# Fitting a nanobody to a sigma factor domain

The starting design is a 118-residue nanobody aimed at an RNA polymerase sigma factor 70 region 4 type 2 domain-containing protein from Actinomycetes.

The target sequence, possibly one domain of that protein: MDEPLLLAEEHRQVLDALARLTPRQREVLVLRYWSELTEAQIAEALGVSRGTVKSTASRALVTLEKLLEAAR

The starting nanobody: EVQLVESGGGLVQPGGSLRLSCAASGYFLGVYEVGWYRQAPGKGREFVAAIVLSINTKYADSVKGRFTISRDNSKNTVYLQMNSLRAEDTAVYYCAAQHLLNTDTVYWGQGTQVTVSS

The two are predicted to dock like this:
Amino acid sequence: MDEPLLLAEEHRQVLDALARLTPRQREVLVLRYWSELTEAQIAEALGVSRGTVKSTASRALVTLEKLLEAAR
Amino acid sequence: EVQLVESGGGLVQPGGSLRLSCAASGYFLGVYEVGWYRQAPGKGREFVAAIVLSINTKYADSVKGRFTISRDNSKNTVYLQMNSLRAEDTAVYYCAAQHLLNTDTVYWGQGTQVTVSS
């Protein structure tokens, strides 16, 4: 049980950090890094400009890095 | 500047296992894509596995089911568990890290030798 519990804890820390982002920031990161959509595809799906996707992703990753570093 | 140090390489018999470690210093890797690449003598460097945000993992077809990449943020370390090793897995294995926002720079470790004798 040791390895599955450790992996679940690491996943929980990432999920907890994602939950602390704004809904739009979380949505953009999930689409980008789990659904593997391009910036253009995300822009189309969300009805926003590619520039908005890029800036939202950038701010979201800065915040996410801070949250993950603090939790480690 | 990110410094990456690989360890865990060595000589192993076919069917054996090794666990590679890539420890980072200088910067926290939590929002880096971290990957393993390998280079056999006389060949180009080829992709092995990558991990993003501790959850998203990718593998080369040649290693799926045998290799597992994982990350431990508390130790700022990424691992490659290599099982069922074959002679064709013999190579120098390199750890590489790239920040998700600053994709212009890829940081590389010095490499660790894996030799599967047959």

Residues are numbered sequentially along each chain, without an antibody numbering scheme. Every structure here is modeled, and every binding verdict is a prediction from those models, not a measurement.

The nanobody sits against a largely helical surface. In CDR1, F28 lies on target L68, E69 and R72, and V31 on target L61 and E65. In CDR2, V52, L53 and I55 together cover target H11, V14, Y33, W34 and L64, while S54 and N56 hydrogen-bond to target H11 and Y33, respectively. In CDR3, L100 and L101 meet target Y33, S58 and L61. Framework D72 makes a backbone hydrogen bond with target E10, although this brings like charges close together.

Each variant is built on the best design so far, the incumbent, and compared with it. Substitutions always refer to the nanobody.

## 1. V106T

What happens to binding in the V106T variant?

Result: It is predicted to go up. Threonine resembles valine in shape but is more polar. Neither makes lasting contact with the target from this CDR3 position, so the contacts do not explain the gain. V106T joins the incumbent.

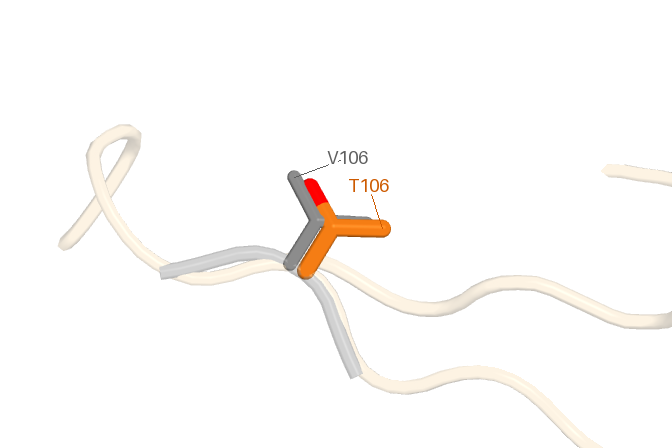
V106T has no target residue near enough to draw; close-ups show old side chains in gray, new ones in orange and target residues in blue. In every panel, a dashed line is a polar contact in that particular model; the text follows the consensus of the predictions, so the two can differ.

## 2. L53I, I55P and L101S

Do L53I, I55P and L101S together bring a gain in affinity?

Result: Yes, predicted affinity improves greatly. Residue 53 keeps target W34 and trades Y33 and L64 for V14. Proline at 55 gives up target V14 but stays on H11 and W34. In CDR3, serine at 101 only grazes target S58 and L61, where leucine rested.

New contacts appear elsewhere: nanobody S54 hydrogen-bonds to the backbone of target L7, framework S70 meets target L6, and framework R71 forms a salt bridge with target E10. Proline may stiffen CDR2 in a useful shape, but no substitution can be credited alone. All three are carried forward.

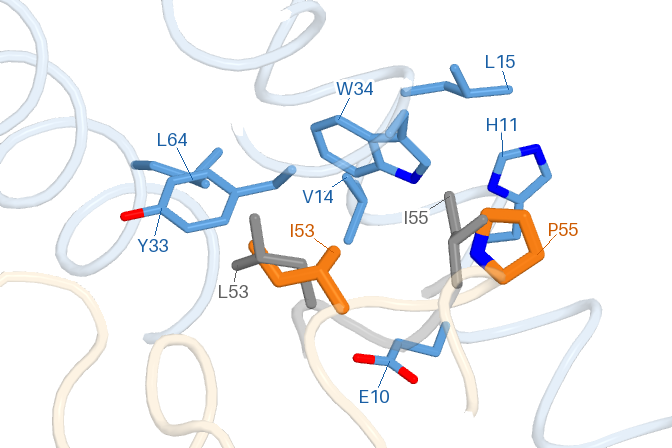
L53I and I55P, with target residues including H11, V14, Y33 and W34.

## 3. N56D

Is binding to the target diminished in the N56D variant?

Result: Yes, it is predicted to fall sharply. N56 hydrogen-bonds to the backbone of target Y33, and the variant has no reliable modeled pose. Aspartate is similar in size but lacks the amide hydrogens, so it probably cannot donate that bond. The incumbent keeps N56.

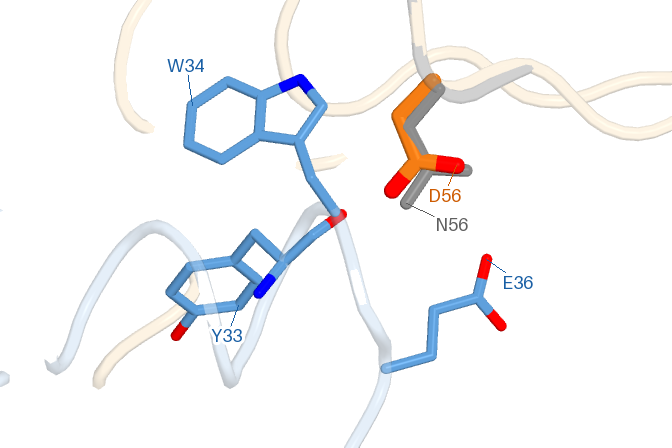
N56D overlaid on the incumbent's pose, near target Y33, W34 and E36.

## 4. F28V

Could F28V strengthen the nanobody's hold on the target?

Result: No, modeled binding drops steeply. The F28 ring spans target L68, E69 and R72, whereas the valine variant cannot be placed with confidence. Valine is also hydrophobic, but is probably too short to cover that patch. F28 stays.

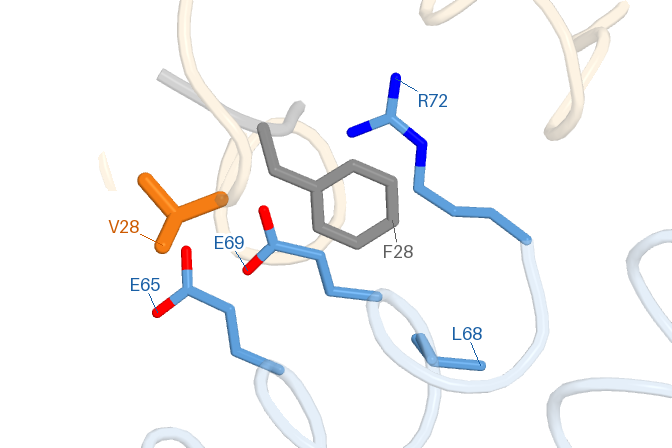
F28V overlaid on the incumbent's pose, beside target L68, E69 and R72.

## 5. S101D

Does binding get worse or better with S101D?

Result: Much worse, the model predicts. Serine lightly brushes target S58 and L61, but aspartate sits against target W34 in a shifted pose. The nanobody's R19 loses its salt bridge with target E3, and its N73 loses a backbone hydrogen bond with target R72. A charge near the hydrophobic target L61 may disfavor the earlier arrangement. S101 remains.

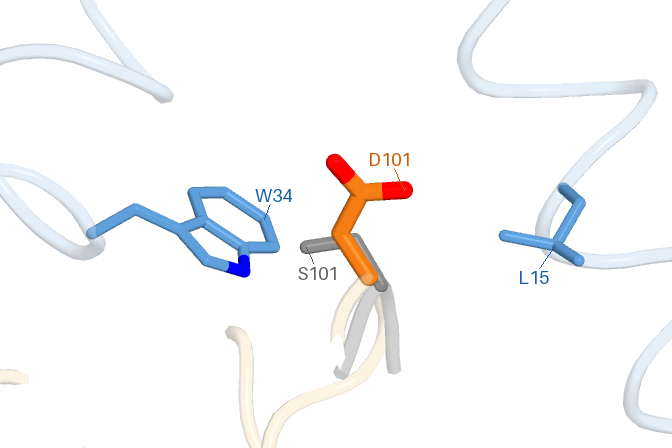
S101D, with the old binder laid onto the new pose, near target L15 and W34.

## 6. V31Y, S54I and N56V

Is it true that V31Y, S54I and N56V would leave binding unaffected?

Result: No, it is expected to drop heavily. In the incumbent, V31 rests on target L64 and E65, S54 hydrogen-bonds with target L7, H11 and W34, and N56 with target Y33. No convincing pose emerges for the variant. Removing two polar side chains or enlarging residue 31 could be responsible. None is kept.

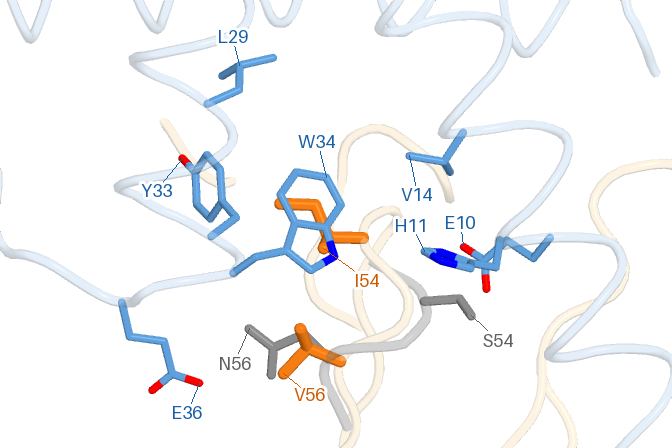
S54I and N56V overlaid on the incumbent's pose, near target H11, Y33 and W34.

## 7. F28I, L100N and S101G

What happens to binding with F28I, L100N and S101G?

Result: It likely goes far down, with no dependable pose. The variant removes the ring lying on target L68, puts a polar amide where L100 meets target Y33 and L61, and makes CDR3 more flexible. Losing the ring may be enough, as with F28V, but the effects are not separable. The incumbent stands.

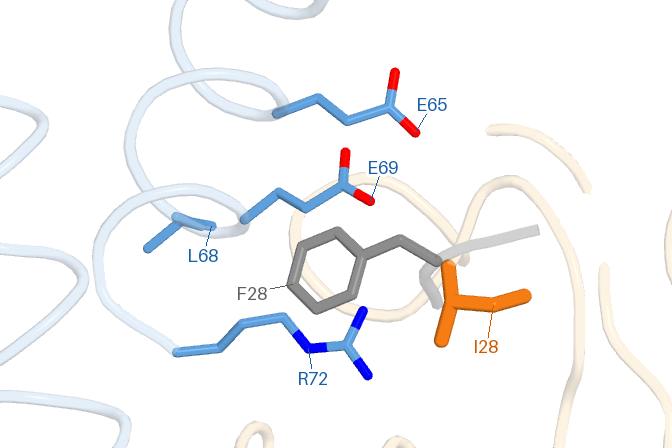
F28I overlaid on the incumbent's pose, beside target L68, E69 and R72.

## 8. G30T, I53F and L100I

Are G30T, I53F and L100I a gain-of-affinity combination?

Result: No, predicted affinity is greatly reduced, and the placement becomes uncertain. In the incumbent, G30 skims target L68, I53 fits against target V14 and W34, and L100 against target Y33 and L61. Positions 53 and 100 remain hydrophobic, so shape may be the problem, or glycine's backbone freedom may be missed. All three are dropped.

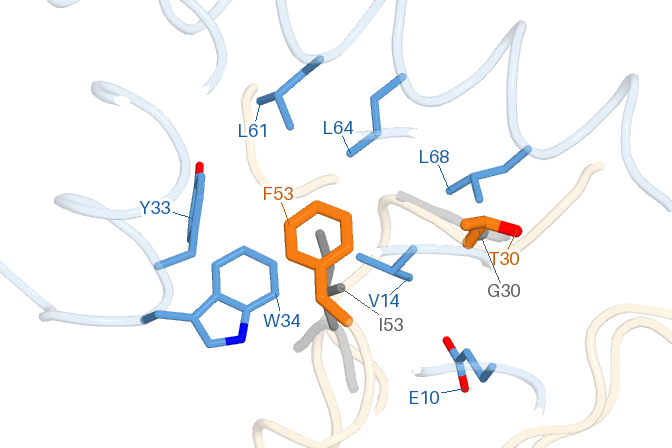
I53F and G30T, with target residues including V14, W34, L64 and L68.

## 9. F28S, G30D and I53E

Is binding diminished with F28S, G30D and I53E?

Result: Yes, severely in the prediction, which finds no trustworthy pose. Serine removes the ring from target L68, aspartate brings negative charge toward target E65 and E69, and glutamate replaces a hydrophobic contact with target V14 and W34. Any of these could hurt. The incumbent is unchanged.

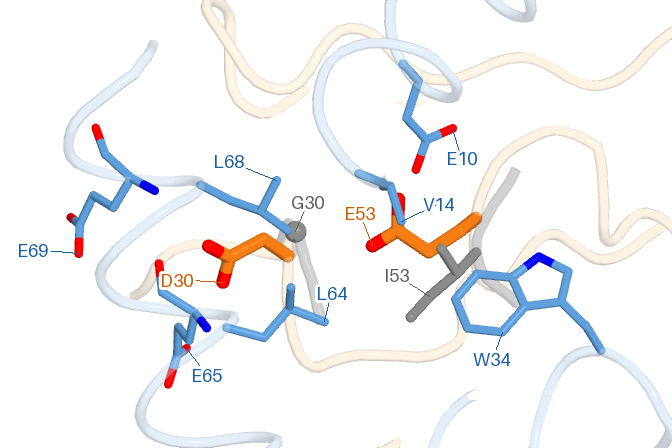
I53E and G30D overlaid on the incumbent's pose, near target V14, W34, E65 and E69.

## 10. T57R

Could T57R boost binding?

Result: No, it likely reduces it. Arginine lies against target L7, which threonine hardly reaches. However, nanobody S54 loses its hydrogen bonds with target L7 and H11, and framework T68 leaves target E3. The long side chain seems to gain its contact at its neighbors' expense. T57 stays.

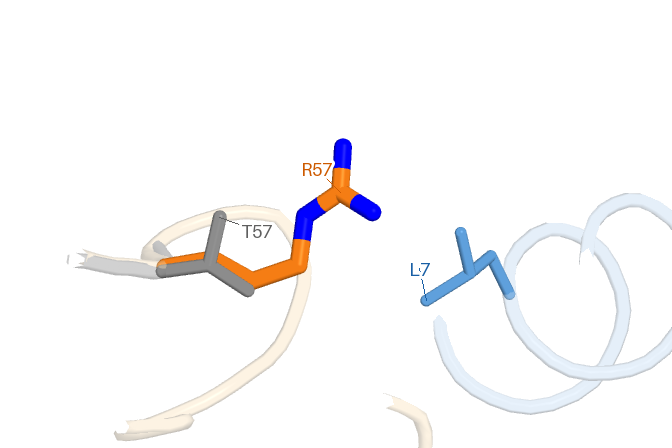
T57R beside target L7.

## 11. Y32R

Is binding worse or better with Y32R?

Result: Far worse, most likely, with no credible pose. Nanobody Y32 only brushes target E65, and arginine might seem a natural partner for that acid. So slight a contact does not explain the loss; the ring may instead support the nanobody's own loops. Y32 is retained.

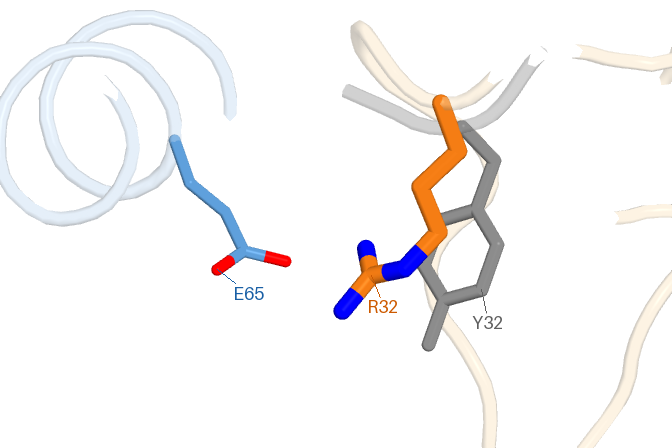
Y32R overlaid on the incumbent's pose, near target E65.

## 12. P55D

Would P55D leave binding unaffected?

Result: No, computed binding plunges. Proline nestles against the rings of target H11 and W34, while the aspartate variant has no reliable placement. A carboxylate is probably a poor match for this aromatic surface, particularly with target E10 nearby. P55 stays.

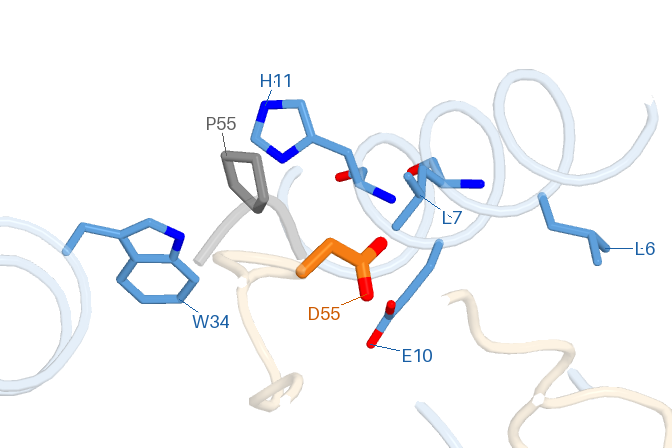
P55D overlaid on the incumbent's pose, near target E10, H11 and W34.

## 13. S101I

What happens to binding in the S101I variant?

Result: It is predicted to go far down. Serine's light touch on target S58 and L61 gives way to an unresolved pose. The starting design accommodated leucine here, so bulk alone is an incomplete explanation. Isoleucine's branching near the backbone may suit the current loop poorly. S101 is kept.

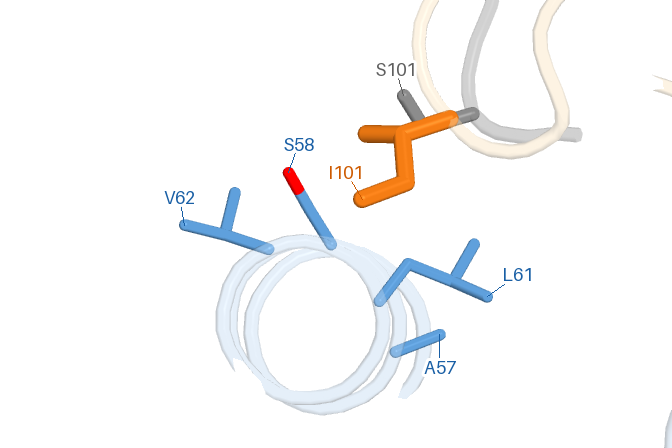
S101I overlaid on the incumbent's pose, near target S58 and L61.

## 14. P55S

Is P55S a gain-of-affinity substitution?

Result: No, modeled affinity falls a long way, and no firm pose is found. Serine is uncharged, so charge alone cannot explain both this and P55D. Proline and the original isoleucine both contact target H11 and W34, suggesting a need for nonpolar surface here. The incumbent keeps proline.

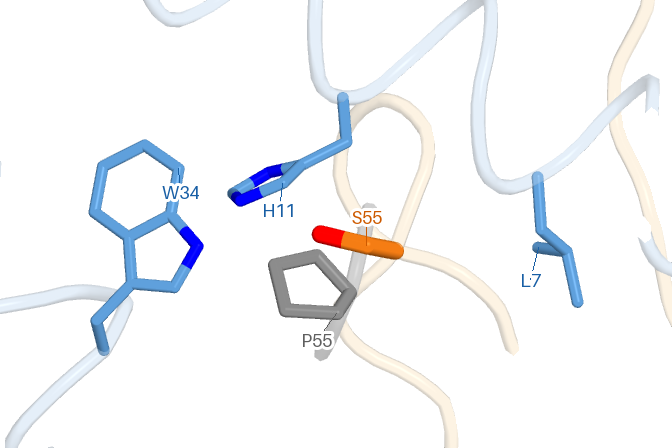
P55S overlaid on the incumbent's pose, near target L7, H11 and W34.

## 15. V31K, I53F and N56K

Is binding diminished with V31K, I53F and N56K?

Result: Yes, a large loss is predicted, without a settled pose. Long, charged lysines replace the valine on target L64 and E65 and the asparagine bonded to target Y33. Phenylalanine may also crowd target V14 and W34. The blame cannot be divided, and none is adopted.

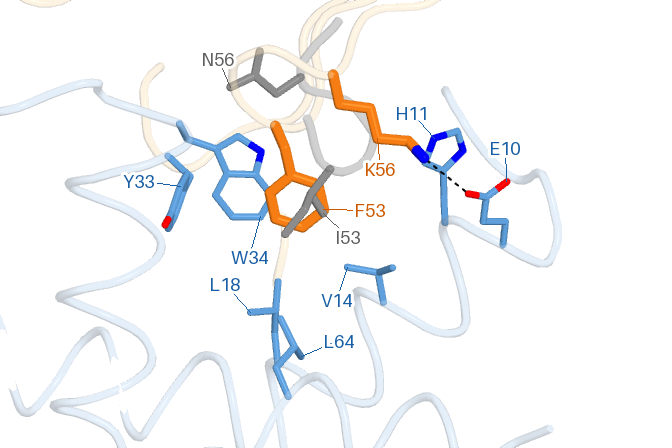
I53F and N56K, with target residues including V14, Y33 and W34.

## 16. S54F

Could S54F tighten binding?

Result: No, it is expected to weaken it. Phenylalanine lies against target L7, E10 and H11, but serine's hydrogen bonds with target L7, H11 and W34 are gone. Neighboring P55 also loses contact with target H11. The added surface apparently does not make up for a close polar fit. S54 remains.

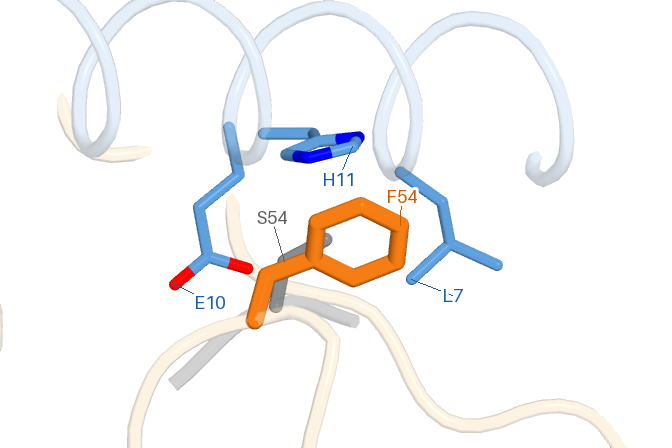
S54F against target L7, E10 and H11.

## 17. F28D, S54T and L100F

Does binding get worse or better with F28D, S54T and L100F?

Result: Much worse, by prediction, and the pose is uncertain. Aspartate replaces the ring beside target L68 and E69, threonine adds a methyl among residue 54's hydrogen bonds, and phenylalanine adds bulk against target Y33 and L61. F28D is a plausible cause, though it is not isolated. The incumbent holds.

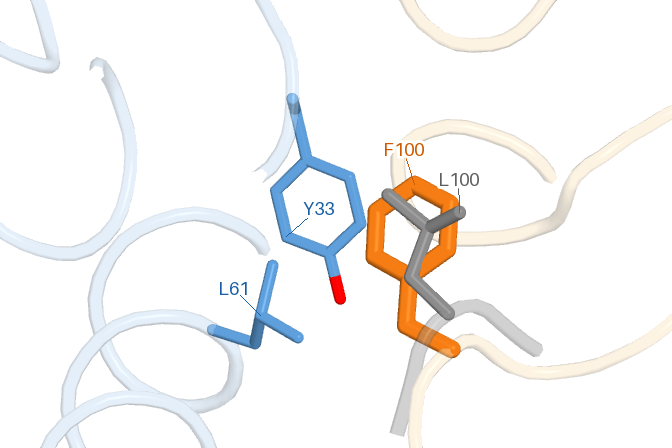
L100F overlaid on the incumbent's pose, beside target Y33 and L61.

## 18. V31D

Is it true that V31D would leave binding unaffected?

Result: No, predicted binding drops sharply. Valine sits on target L64 and E65, and the aspartate variant finds no convincing pose. It probably sacrifices a hydrophobic contact while placing one acid beside another. V31 stays.

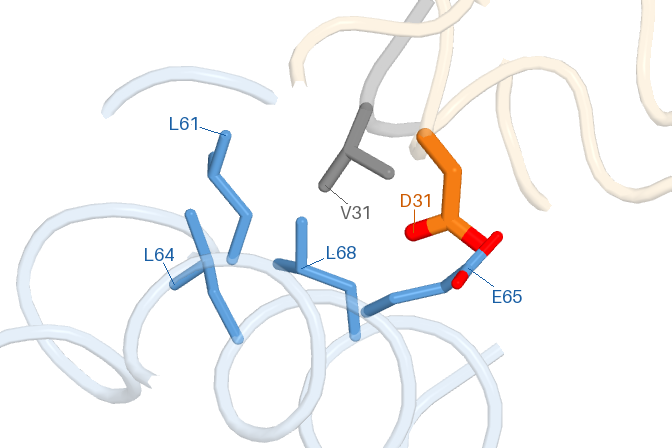
V31D overlaid on the incumbent's pose, near target L61, L64, E65 and L68.

## The best design

The best design is variant 2, carrying L53I, I55P, L101S and V106T. It is predicted to bind far better than the start, with a moderately confident modeled interface.

Its sequence: EVQLVESGGGLVQPGGSLRLSCAASGYFLGVYEVGWYRQAPGKGREFVAAIVISPNTKYADSVKGRFTISRDNSKNTVYLQMNSLRAEDTAVYYCAAQHLSNTDTTYWGQGTQVTVSS

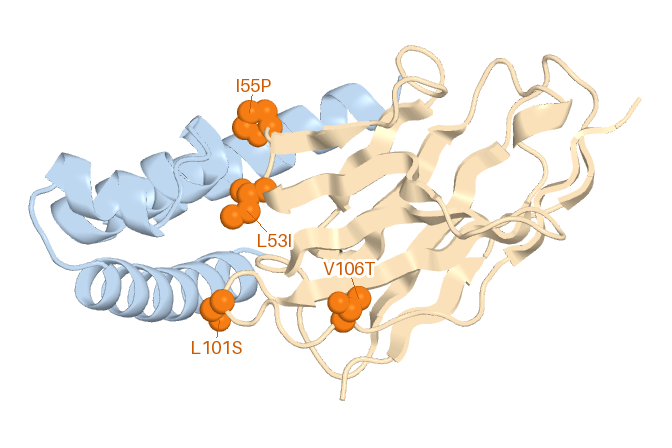
The final complex, with the target pale blue, the binder pale orange and side chains that differ from the start as orange spheres.

## What this target wants

The predictions favor a CDR2 that combines compact nonpolar side chains with well-placed hydrogen bonds. I53 and P55 cover target V14, H11 and W34. Small, polar S54 bonds with target L7, H11 and W34, and the N56 amide reaches the backbone of target Y33.

In CDR1, they favor a large ring at 28 across target L68, E69 and R72, and a small hydrophobic residue at 31 on target L64 and E65. In CDR3, L100 lies on target Y33 and L61, though it is never varied alone, and serine at 101 beats aspartate and isoleucine. The framework contributes too: R19 and R71 form salt bridges with target E3 and E10, and S70 rests on target E3, L6 and L7, although no variant tests these positions.

The predictions argue against acids at nanobody positions 31, 55, 56 and 101, a smaller side chain at 28, serine at 55, and arginine at 32 or 57. They also disfavor bulk at 54, where extra contact comes at the cost of hydrogen bonds.